# Reshaping a nanobody against a TetR family regulator

The target is a putative TetR family transcriptional regulator from Gammaproteobacteria, possibly one domain of it: MRDAEQTRQKILEISADEIHKHGFTATSLSAILQRCKVSKGALYHHFPNKMELGYAVFEEIYTPMFLALWQPAVEVDDPIAGLSEFFKLMSTESSCEEVVCGCPLNNLCQEMSAIDEGFRLRILNMQQQLNQLIAINLQRVSAQLRPDIDFSQVAYFIVASFHGSSSLSKSSQNKELFSKVINELCQYIANLRNG

The starting binder is a 116-residue nanobody: QVQLVESGGGLVQPGGRLRLSCAASGFTFSMLKMQWYRQSPGTERELVAAIMRVGGVTDYGDSVKGRFTISRDNAKTTVYLEMNSLKPEDTATYYCSADVFFFEYWGRGTQVTVSS

In silico complex, binder last:
């Protein structure tokens, strides 16, 4: 990786961390520069302004990371079991950072969707990609599920329930309420099966 | 699920060196932010070193800066801690940890003892 590309990646990774901890609006370019140990000129060479930095963080850090987390849960022979195992692990293995800071995607959705069209459209596009990933994999096993399931609707419910649970973790600063809602979500997912 | 297995700990004289390894499995390693922590009896765990997913972005605790180097080999799914100029105060159990948004994973630790 060339020196310029290494600098760009350093800026992105540190910015992703700052945005997760503080939110987009409260994140300081000065703090990013200080942590990166790069000049203001080097930052602006790669990102003309804070919004463009935020968009790049969302598209190049957050989006690939979310998809990498969800893909192995559903791209298995039995996605019902895969999703249940995924959520059970989240209940017991959630990071201290997630408990305190919440889910980066849900946080940005709440902070930016009404304020900035660029973030709104990027967040919506990511939500649609995740919906399709879940819906397609549930559809693969539809013969094993109750008839007349709207897979897109089910996928949105699963994701919305997860994001709501993450919000409860953040406000309560522990996993107790998160785990309670996730238990109900796992029961919902199990009940998609025939009989 | 992610499993982390530390190795390379042991007994070493002051001024000596050790290389700790942490083998990771059960997730796409290149997506993991990897860390080393240490803990002495009666103390809280403290961050020793961290390495981001890409670009070799690293961070170090003040007491080890300049003496310890964290690195990763994504092909071998392994993170390393090179410890040089070891001091008795570096004696601790060293833990590997991995972070990805929703998950924080810990190894069982490896003991490092620095004594004359």
């Amino acid at each position: 990786m060339r020196d310029a590309e290494q600098t760009r990646q350093k800026i992105l990774e540190i910015s992703a961390d700052e945005i997760h901890k503080h939110g987009f609006t409260a994140t300081s370019l000065s703090a990013i520069l200080q942590r990166c140990k790069v000049s203001k000129g080097a930052l602006y060479h790669h990102f003309p302004n804070k919004m463009e930095l935020g968009y790049a963080v969302f598209e190049e850090i957050y989006t690939p990371m979310f998809l990498a987390l969800w893909q192995p849960a559903v791209e298995v022979d039995d996605p019902i079991a895969g999703l249940s195992e995924f959520f059970k692990l989240m209940s017991t293995e959630s990071s201290c950072e997630e408990v305190v800071c919440g889910c980066p995607l849900n946080n940005l959705c709440q902070e930016m969707s009404a304020i900035d069209e660029g973030f709104r459209l990027r967040i919506l596009n990511m939500q649609q990609q995740l919906n399709q990933l879940i819906a397609i994999n549930l559809q693969r096993v539809s013969a094993q599920l109750r008839p007349d399931i709207d897979f897109s609707q089910v996928a949105y419910f699963i994701v919305a329930s997860f994001h709501g649970s993450s919000s409860l973790s953040k406000s309560s600063q522990n996993k107790e309420l998160f785990s309670k809602v996730i238990n109900e979500l796992c029961q919902y997912i199990a009940n998609l099966r025939n009989g | 699920q992610v499993q982390l297995v530390e190795s390379g700990g042991g007994l070493v004289q002051p001024g000596g060196r050790l290389r700790l390894s942490c083998a990771a499995s059960g997730f796409t390693f290149s997506m993991l932010k990897m860390q080393w922590y240490r803990q002495s009896p009666g103390t809280e765990r403290e961050l020793v070193a961290a390495i981001m997913r890409v670009g070799g972005v690293t961070d170090y605790g003040d007491s080890v800066k300049g003496r310890f180097t964290i690195s990763r080999d994504n092909a071998k799914t392994t993170v390393y801690l090179e410890m040089n100029s070891l001091k008795p105060e570096d004696t601790a159990t060293y833990y590997c940890s991995a972070d990805v948004f929703f998950f924080e994973y810990w190894g069982r630790g490896t003991q490092v003892t620095v004594s004359s």

Numbering runs sequentially along each chain, without an antibody scheme. The site is mostly helical. The binder's CDR1 loop lies against target Ala68 and Leu69, CDR2 follows the helix around target Glu13, and CDR3 sets three phenylalanines on a hydrophobic surface that includes target Phe66, Leu69 and Met90.

None of these binders has been made or tested, so every structure and binding effect is a prediction. Each variant is built on the current lead, the best design so far, and its replacements carry forward only if it takes the lead.

## Val57Ile

Binder Val57, in CDR2, rests against target Lys10 and Ile14. What is the net effect of changing it to isoleucine?

None is predicted. Isoleucine touches the same two residues, so its extra methyl group appears to add little.

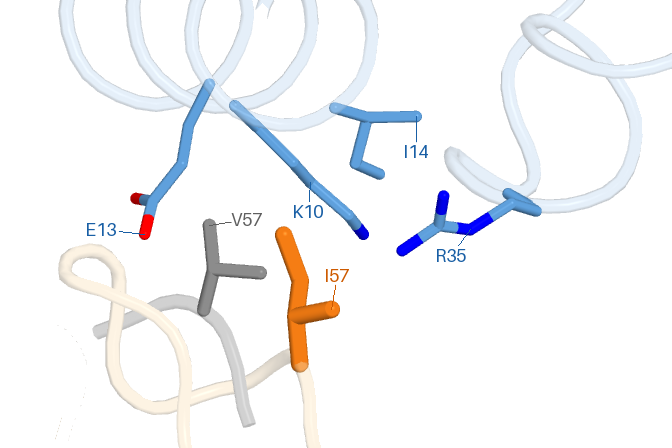
Val57Ile, with the old side chain gray, the new one orange, and target Lys10, Glu13, Ile14 and Arg35 blue. The close-ups each come from a single predicted structure, whose polar contacts are dashed; the text counts only contacts that most of the models share.

## Phe102Leu and Phe103Glu

In CDR3, Phe102 contacts target Leu69, Met90, Glu98, Cys103 and Phe162, while Phe103 meets target Leu69, Phe86, Leu89, Met90 and Glu93. Is a variant with leucine and glutamate here worth synthesizing?

No, predicted binding is far weaker, and no reliable pose emerges. Losing two rings and putting a charge on a greasy surface could both contribute.

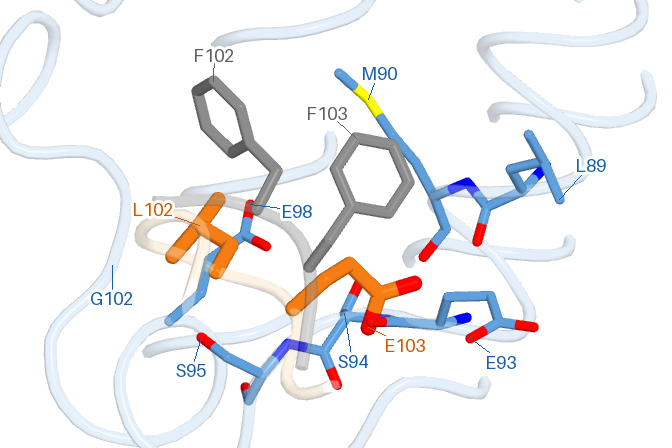
Phe102Leu and Phe103Glu laid onto the earlier design's pose, near target Leu89, Met90 and Glu98.

## Phe101Asn

Binder Phe101, also in CDR3, lies against target Met65, Phe66, Leu69 and Pro104. Is binding preserved with asparagine there?

No, it is predicted to fall. The binder cannot be placed with confidence, but a small polar amide is probably a poor match for four nonpolar neighbors.

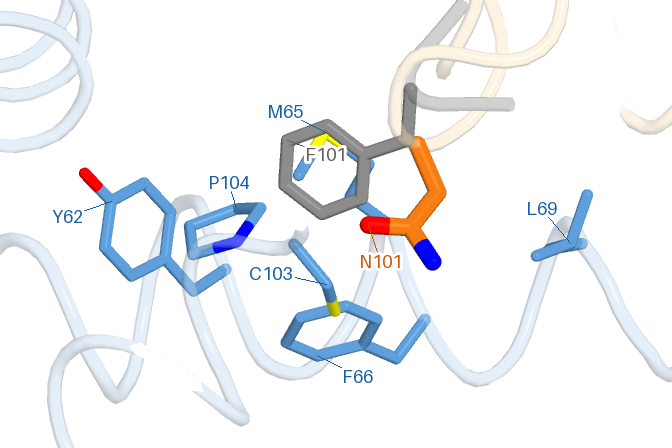
Phe101Asn among target Met65, Phe66, Leu69 and Pro104.

## Phe102Arg

Binder Phe102 touches target Glu98 as well as hydrophobic Met90 and Phe162. How would binding shift with arginine in its place?

It is expected to weaken, and the pose is uncertain. The nearby glutamate apparently cannot compensate for a charge in such nonpolar surroundings.

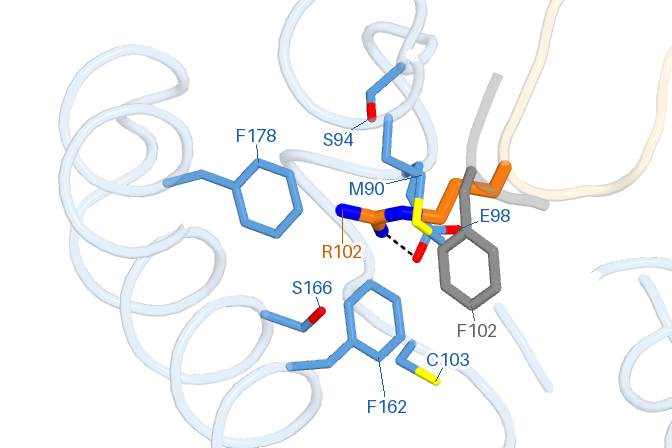
Phe102Arg near target Met90, Glu98 and Phe162.

## Met31Tyr

Binder Met31, in CDR1, touches target Ala68. Should you prioritize a tyrosine here?

Yes, predicted binding rises, and this variant becomes the current lead. Tyr31 keeps target Ala68 and also reaches Met65, suggesting that the broad ring covers more of the helix's nonpolar face.

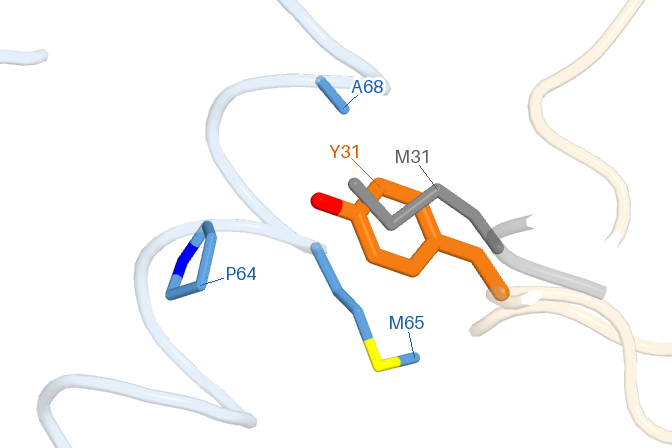
Met31Tyr beside target Pro64, Met65 and Ala68.

## Val54Thr and Val100Thr

In CDR2, Val54 touches target Gln9 and hydrogen bonds through its backbone to target Glu13. In CDR3, Val100 rests on target Leu69. With threonine at both positions, which binds more tightly, the variant or the current lead?

Neither, according to the prediction. Thr54 adds a hydrogen bond to target Glu13, while Thr100 leaves target Leu69 and only grazes Met65 and Ser95. These changes may cancel, or each may matter little.

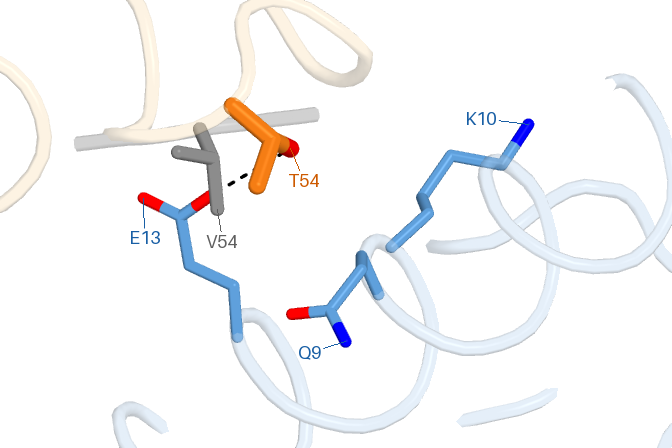
Val54Thr beside target Gln9, Lys10 and Glu13.

## Val54Thr and Glu104Thr

Binder Val54 sits by target Gln9 and Glu13. Glu104, in CDR3, touches target Ser94 and hydrogen bonds to the backbone of target Ser95. What is the net effect of making both threonine?

Computed binding is about the same. Thr54 again adds a hydrogen bond to target Glu13, while the shorter Thr104 scarcely reaches the serine loop, so a gain may offset a loss.

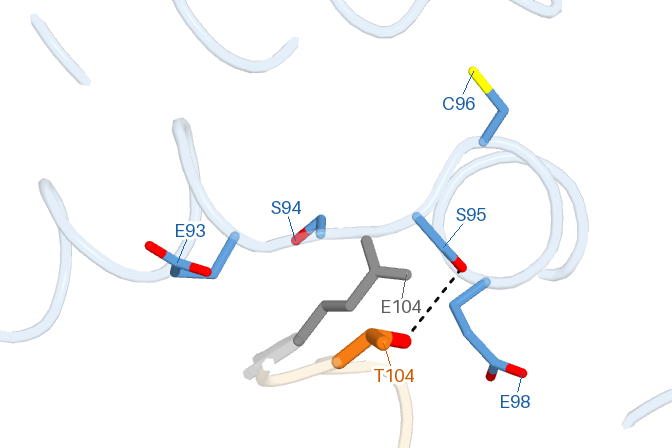
Glu104Thr beside target Glu93, Ser94, Ser95 and Cys96.

## Phe101Asn with Tyr31 in place

In the current lead, Phe101 still contacts target Met65, Phe66, Leu69 and Pro104. Does binding hold up with asparagine in this background?

No, the predicted loss is large, with no dependable pose. Binder Tyr31 evidently cannot stand in for the ring's hydrophobic packing.

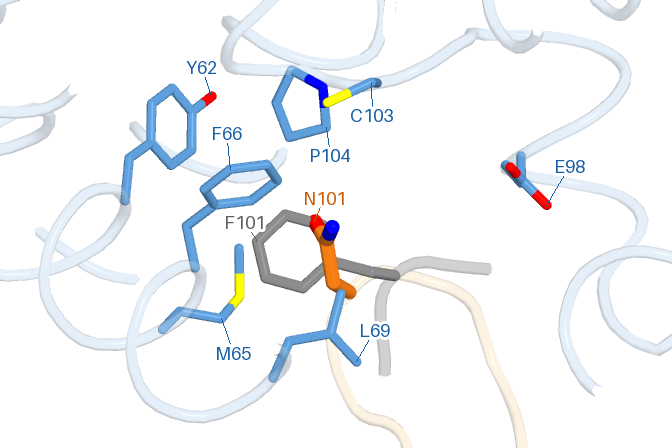
Phe101Asn near target Tyr62, Met65, Phe66 and Leu69.

## Met52Gly and Phe101Tyr

Met52, in CDR2, lies on target Glu13, Ile14 and Asp17, and binder Phe101 on target Met65, Phe66, Leu69 and Pro104. How would binding shift with glycine and tyrosine, respectively?

It is predicted to strengthen, so both replacements join the current lead. Gly52 hardly touches the target. Tyr101 gives up target Met65 but adds Met90, Glu98, Cys103 and Phe162. That wider reach may help, as might removing methionine from beside two acids; this variant cannot separate the two.

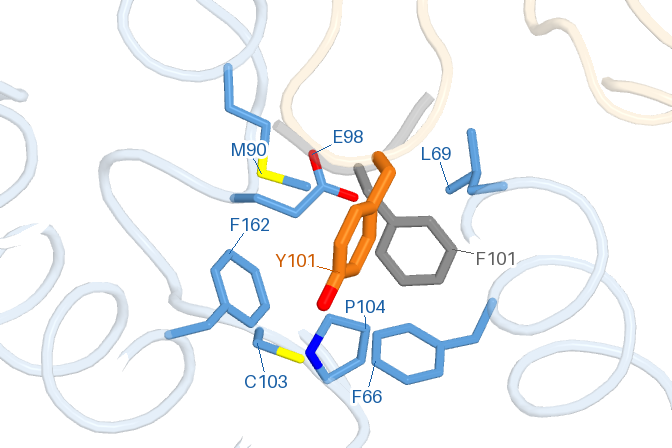
Phe101Tyr among target Phe66, Leu69, Met90, Glu98 and Phe162.

## Val54Thr and Gly56Ser

Binder Val54 now rests on target Gln9, and its CDR2 neighbor Gly56 just brushes target Lys10. Does a variant with threonine and serine here deserve priority?

No, predicted binding falls. Thr54 trades target Gln9 for hydrogen bonds to Glu13, and Ser56 settles against target Lys10. Farther away, binder Tyr101 shifts from target Cys103 and Phe162 toward Tyr62 and Met65, which may outweigh the local gains.

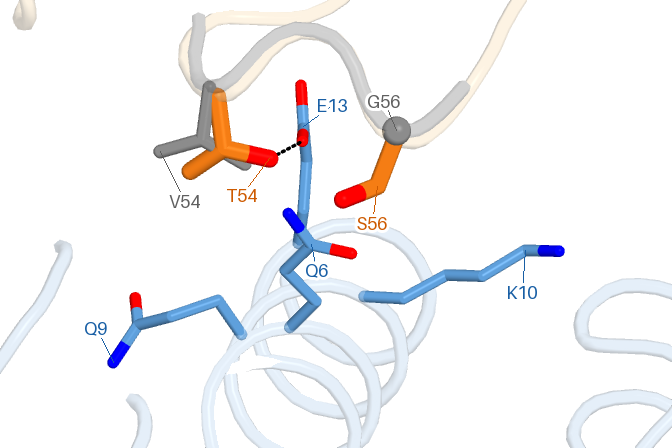
Val54Thr and Gly56Ser beside target Gln6, Gln9, Lys10 and Glu13.

## Val54Thr

Now only binder Val54, against target Gln9, becomes threonine. Which binds more tightly, this variant or the current lead?

The prediction favors the current lead. Thr54 hydrogen bonds to target Glu13 but leaves Gln9, and binder Tyr101 again loses target Cys103 and Phe162. The earlier pairs containing Val54Thr are neutral, so its cost seems to depend on the surrounding sequence. An added hydrogen bond need not be a gain.

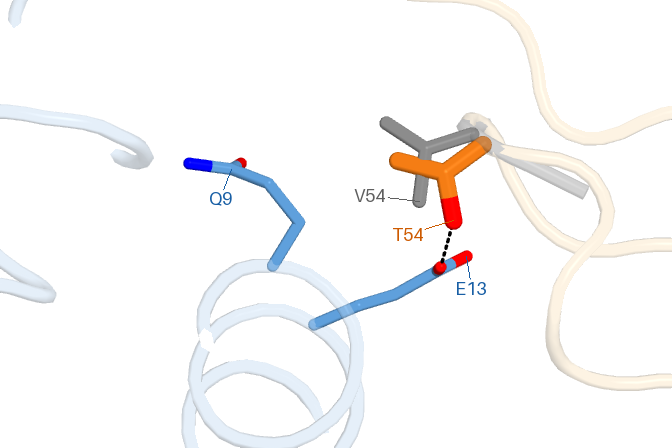
Val54Thr beside target Gln9 and Glu13.

## Tyr101Arg and Phe103Trp

Binder Tyr101 sits among target residues including Phe66, Met90 and Phe162, while binder Phe103 covers target Leu69, Phe86, Leu89 and Met90. What is the net effect of arginine at 101 and tryptophan at 103?

A large loss is predicted, without a trustworthy pose. Burying arginine's charge is a plausible cause, though the bulkier tryptophan may also fit poorly.

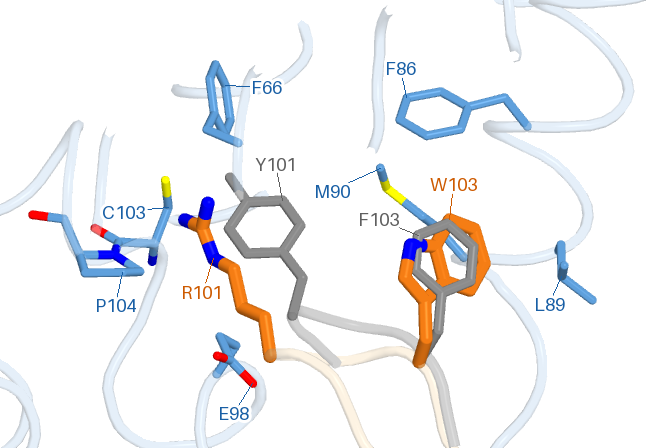
Tyr101Arg and Phe103Trp laid onto the earlier design's pose, near target Phe66, Phe86, Leu89 and Met90.

## Glu104Thr

Binder Glu104 touches target Ser94 and now hydrogen bonds to both the backbone and side chain of target Ser95. Is threonine alone worth making?

No, it is expected to bind less tightly. Thr104 only skims target Ser94 and Cys96, and binder Tyr105 loses target Leu89. Threonine is probably too short to keep the hydrogen bonds, a cost that the earlier background or the pairing with Val54Thr may hide.

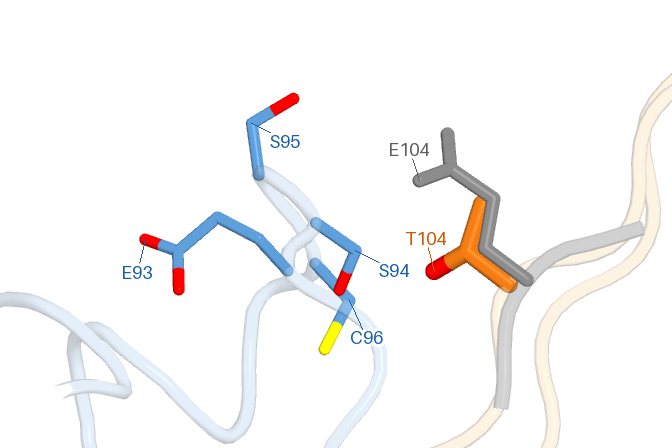
Glu104Thr near target Glu93, Ser94, Ser95 and Cys96.

## Gly52Glu and Gly56Ala

Binder Gly52 and Gly56 make only glancing contact with target Glu13 and Lys10, respectively. Is binding preserved with glutamate at 52 and alanine at 56?

No, modelled binding drops. Glu52 forms a salt bridge with target Lys21 but sits close to Asp17, where like charges probably repel. Ala56 finds no stable partner, and binder Arg53 loses its backbone hydrogen bond to target Glu13. New salt bridges from binder Lys33 and Arg53 to target Glu98 apparently do not compensate.

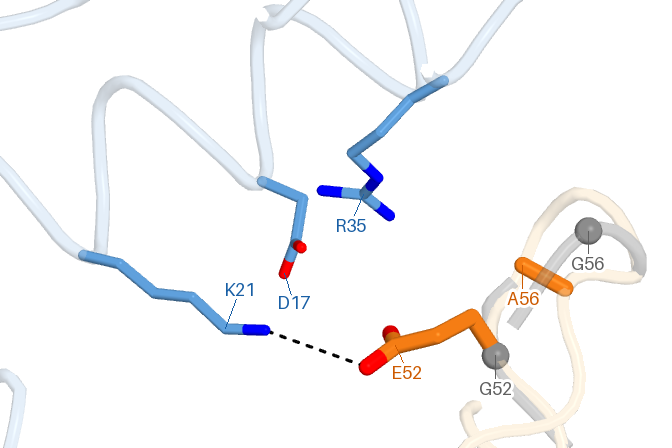
Gly52Glu and Gly56Ala, with the old binder laid onto the new pose, near target Asp17, Lys21 and Arg35.

## Val54Trp and Phe102Tyr

Binder Val54 touches target Gln9, while binder Phe102 now occupies a pocket that includes target Met90, Val99, Cys103, Phe162 and Phe178. How would binding shift with tryptophan at 54 and tyrosine at 102?

It is predicted to stay about level. Trp54 moves onto target Glu13 and Ile61, and Tyr102 keeps its pocket contacts except target Cys103. Retaining a ring at 102 may explain the tolerance, but neither replacement is kept.

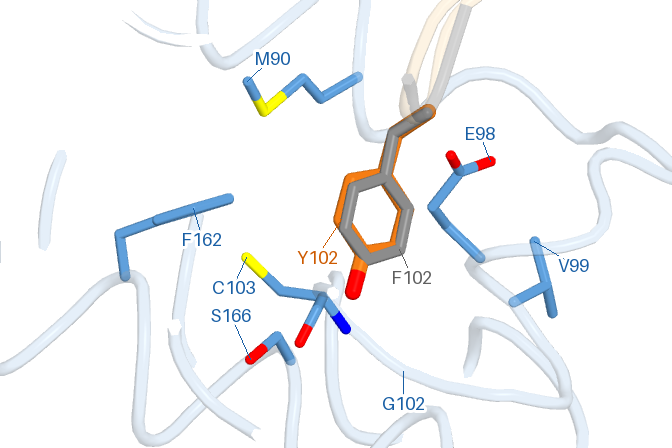
Phe102Tyr among target Met90, Glu98, Val99, Phe162 and Ser166.

## Gly52Lys and Gly56Tyr

Binder Gly52 and Gly56 still scarcely reach target Glu13 and Lys10. Should you prioritize lysine at 52 with tyrosine at 56?

Yes, predicted binding rises greatly, making this the current lead. Lys52 forms salt bridges with target Asp17 and Glu97. Tyr56 lies along target Gln9, Lys10, Glu13 and Ile14, and both its backbone and that of binder Val57 hydrogen bond to target Glu13. Complementary charge and broader helix coverage probably help, though neither replacement is tried alone.

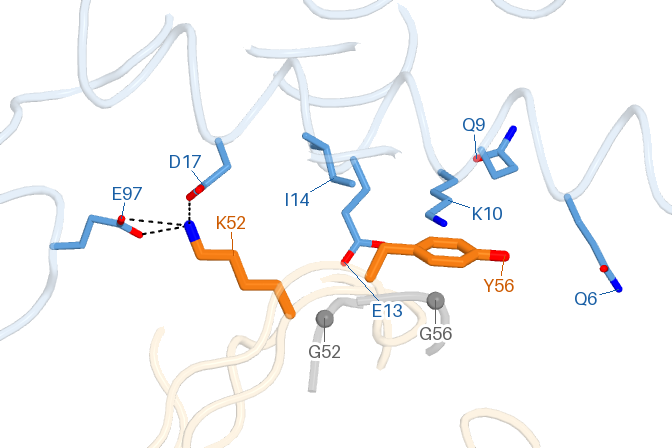
Gly52Lys and Gly56Tyr with target Gln9, Lys10, Glu13, Ile14, Asp17 and Glu97.

## Tyr31Pro

Binder Tyr31 now covers target Pro64, Met65 and Ala68. Which binds more tightly, a proline variant or the current lead?

The current lead does, by a wide predicted margin. Pro31 makes no lasting contact, and binder Phe27 loses target Ala68 and Leu69. Proline removes the aromatic surface and probably distorts CDR1 too.

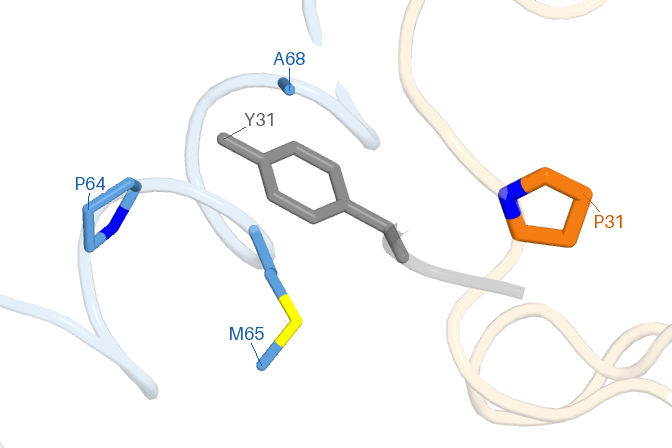
Tyr31Pro beside target Pro64, Met65 and Ala68.

## Tyr101Lys and Phe102Tyr

Binder Tyr101 hydrogen bonds to the backbone of target Tyr62 and contacts Met65, Phe66, Leu69, Glu98 and Pro104. Binder Phe102 fills the pocket by target Met90 and Phe162. Is lysine at 101 with tyrosine at 102 worth synthesizing?

No, computed binding is far weaker, and the pose is unresolved. Since Tyr102 is tolerated alongside Trp54, the likelier cause is exchanging the ring at 101 for a charge.

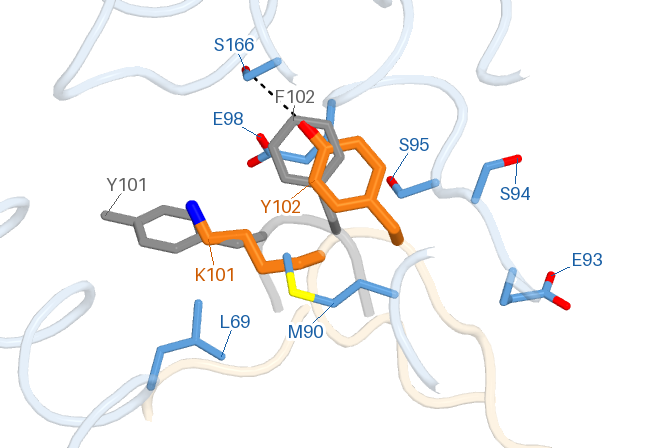
Tyr101Lys and Phe102Tyr near target Leu69, Met90, Glu98 and Ser166.

## Met31Tyr, Met52Lys, Gly56Tyr and Phe101Tyr together

The best design overall carries these four replacements, with position 52 reaching lysine by way of glycine. Its interface is modelled with confidence, and it is predicted to bind far more tightly than the starting binder.

Its sequence is: QVQLVESGGGLVQPGGRLRLSCAASGFTFSYLKMQWYRQSPGTERELVAAIKRVGYVTDYGDSVKGRFTISRDNAKTTVYLEMNSLKPEDTATYYCSADVYFFEYWGRGTQVTVSS

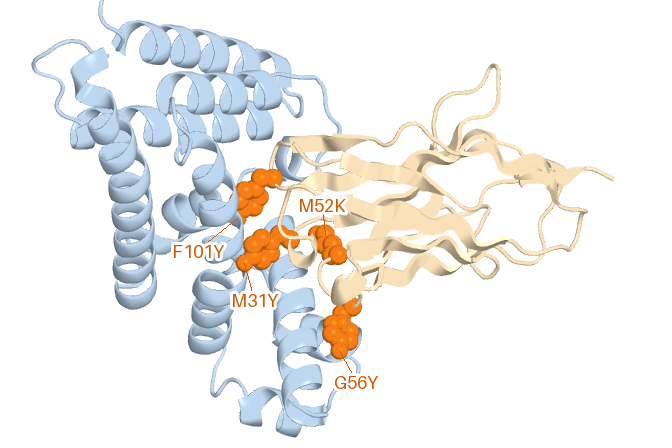
The final complex, with the target pale blue, the binder pale orange, and side chains that differ from the start as orange spheres.

## What this target wants

The predictions favor an aromatic core in CDR3: Tyr101, Phe102 and Phe103 against the hydrophobic surface around target Phe66, Leu69, Met90 and Phe162. Every variant that puts a charge or a small polar side chain into this trio fares worse, even with target Glu98 nearby.

Around that core, they favor tyrosine at binder position 31, over target Met65 and Ala68, and glutamate at 104, long enough to hydrogen bond to target Ser95. In CDR2 they favor a pair: a positive side chain at 52, between target Asp17 and Glu97, and an aromatic one at 56, along the helix bearing target Glu13.

Valine appears sufficient at binder positions 54 and 57. The predictions argue against proline at 31, glutamate at 52 paired with alanine at 56, and threonine alone at either 54 or 104.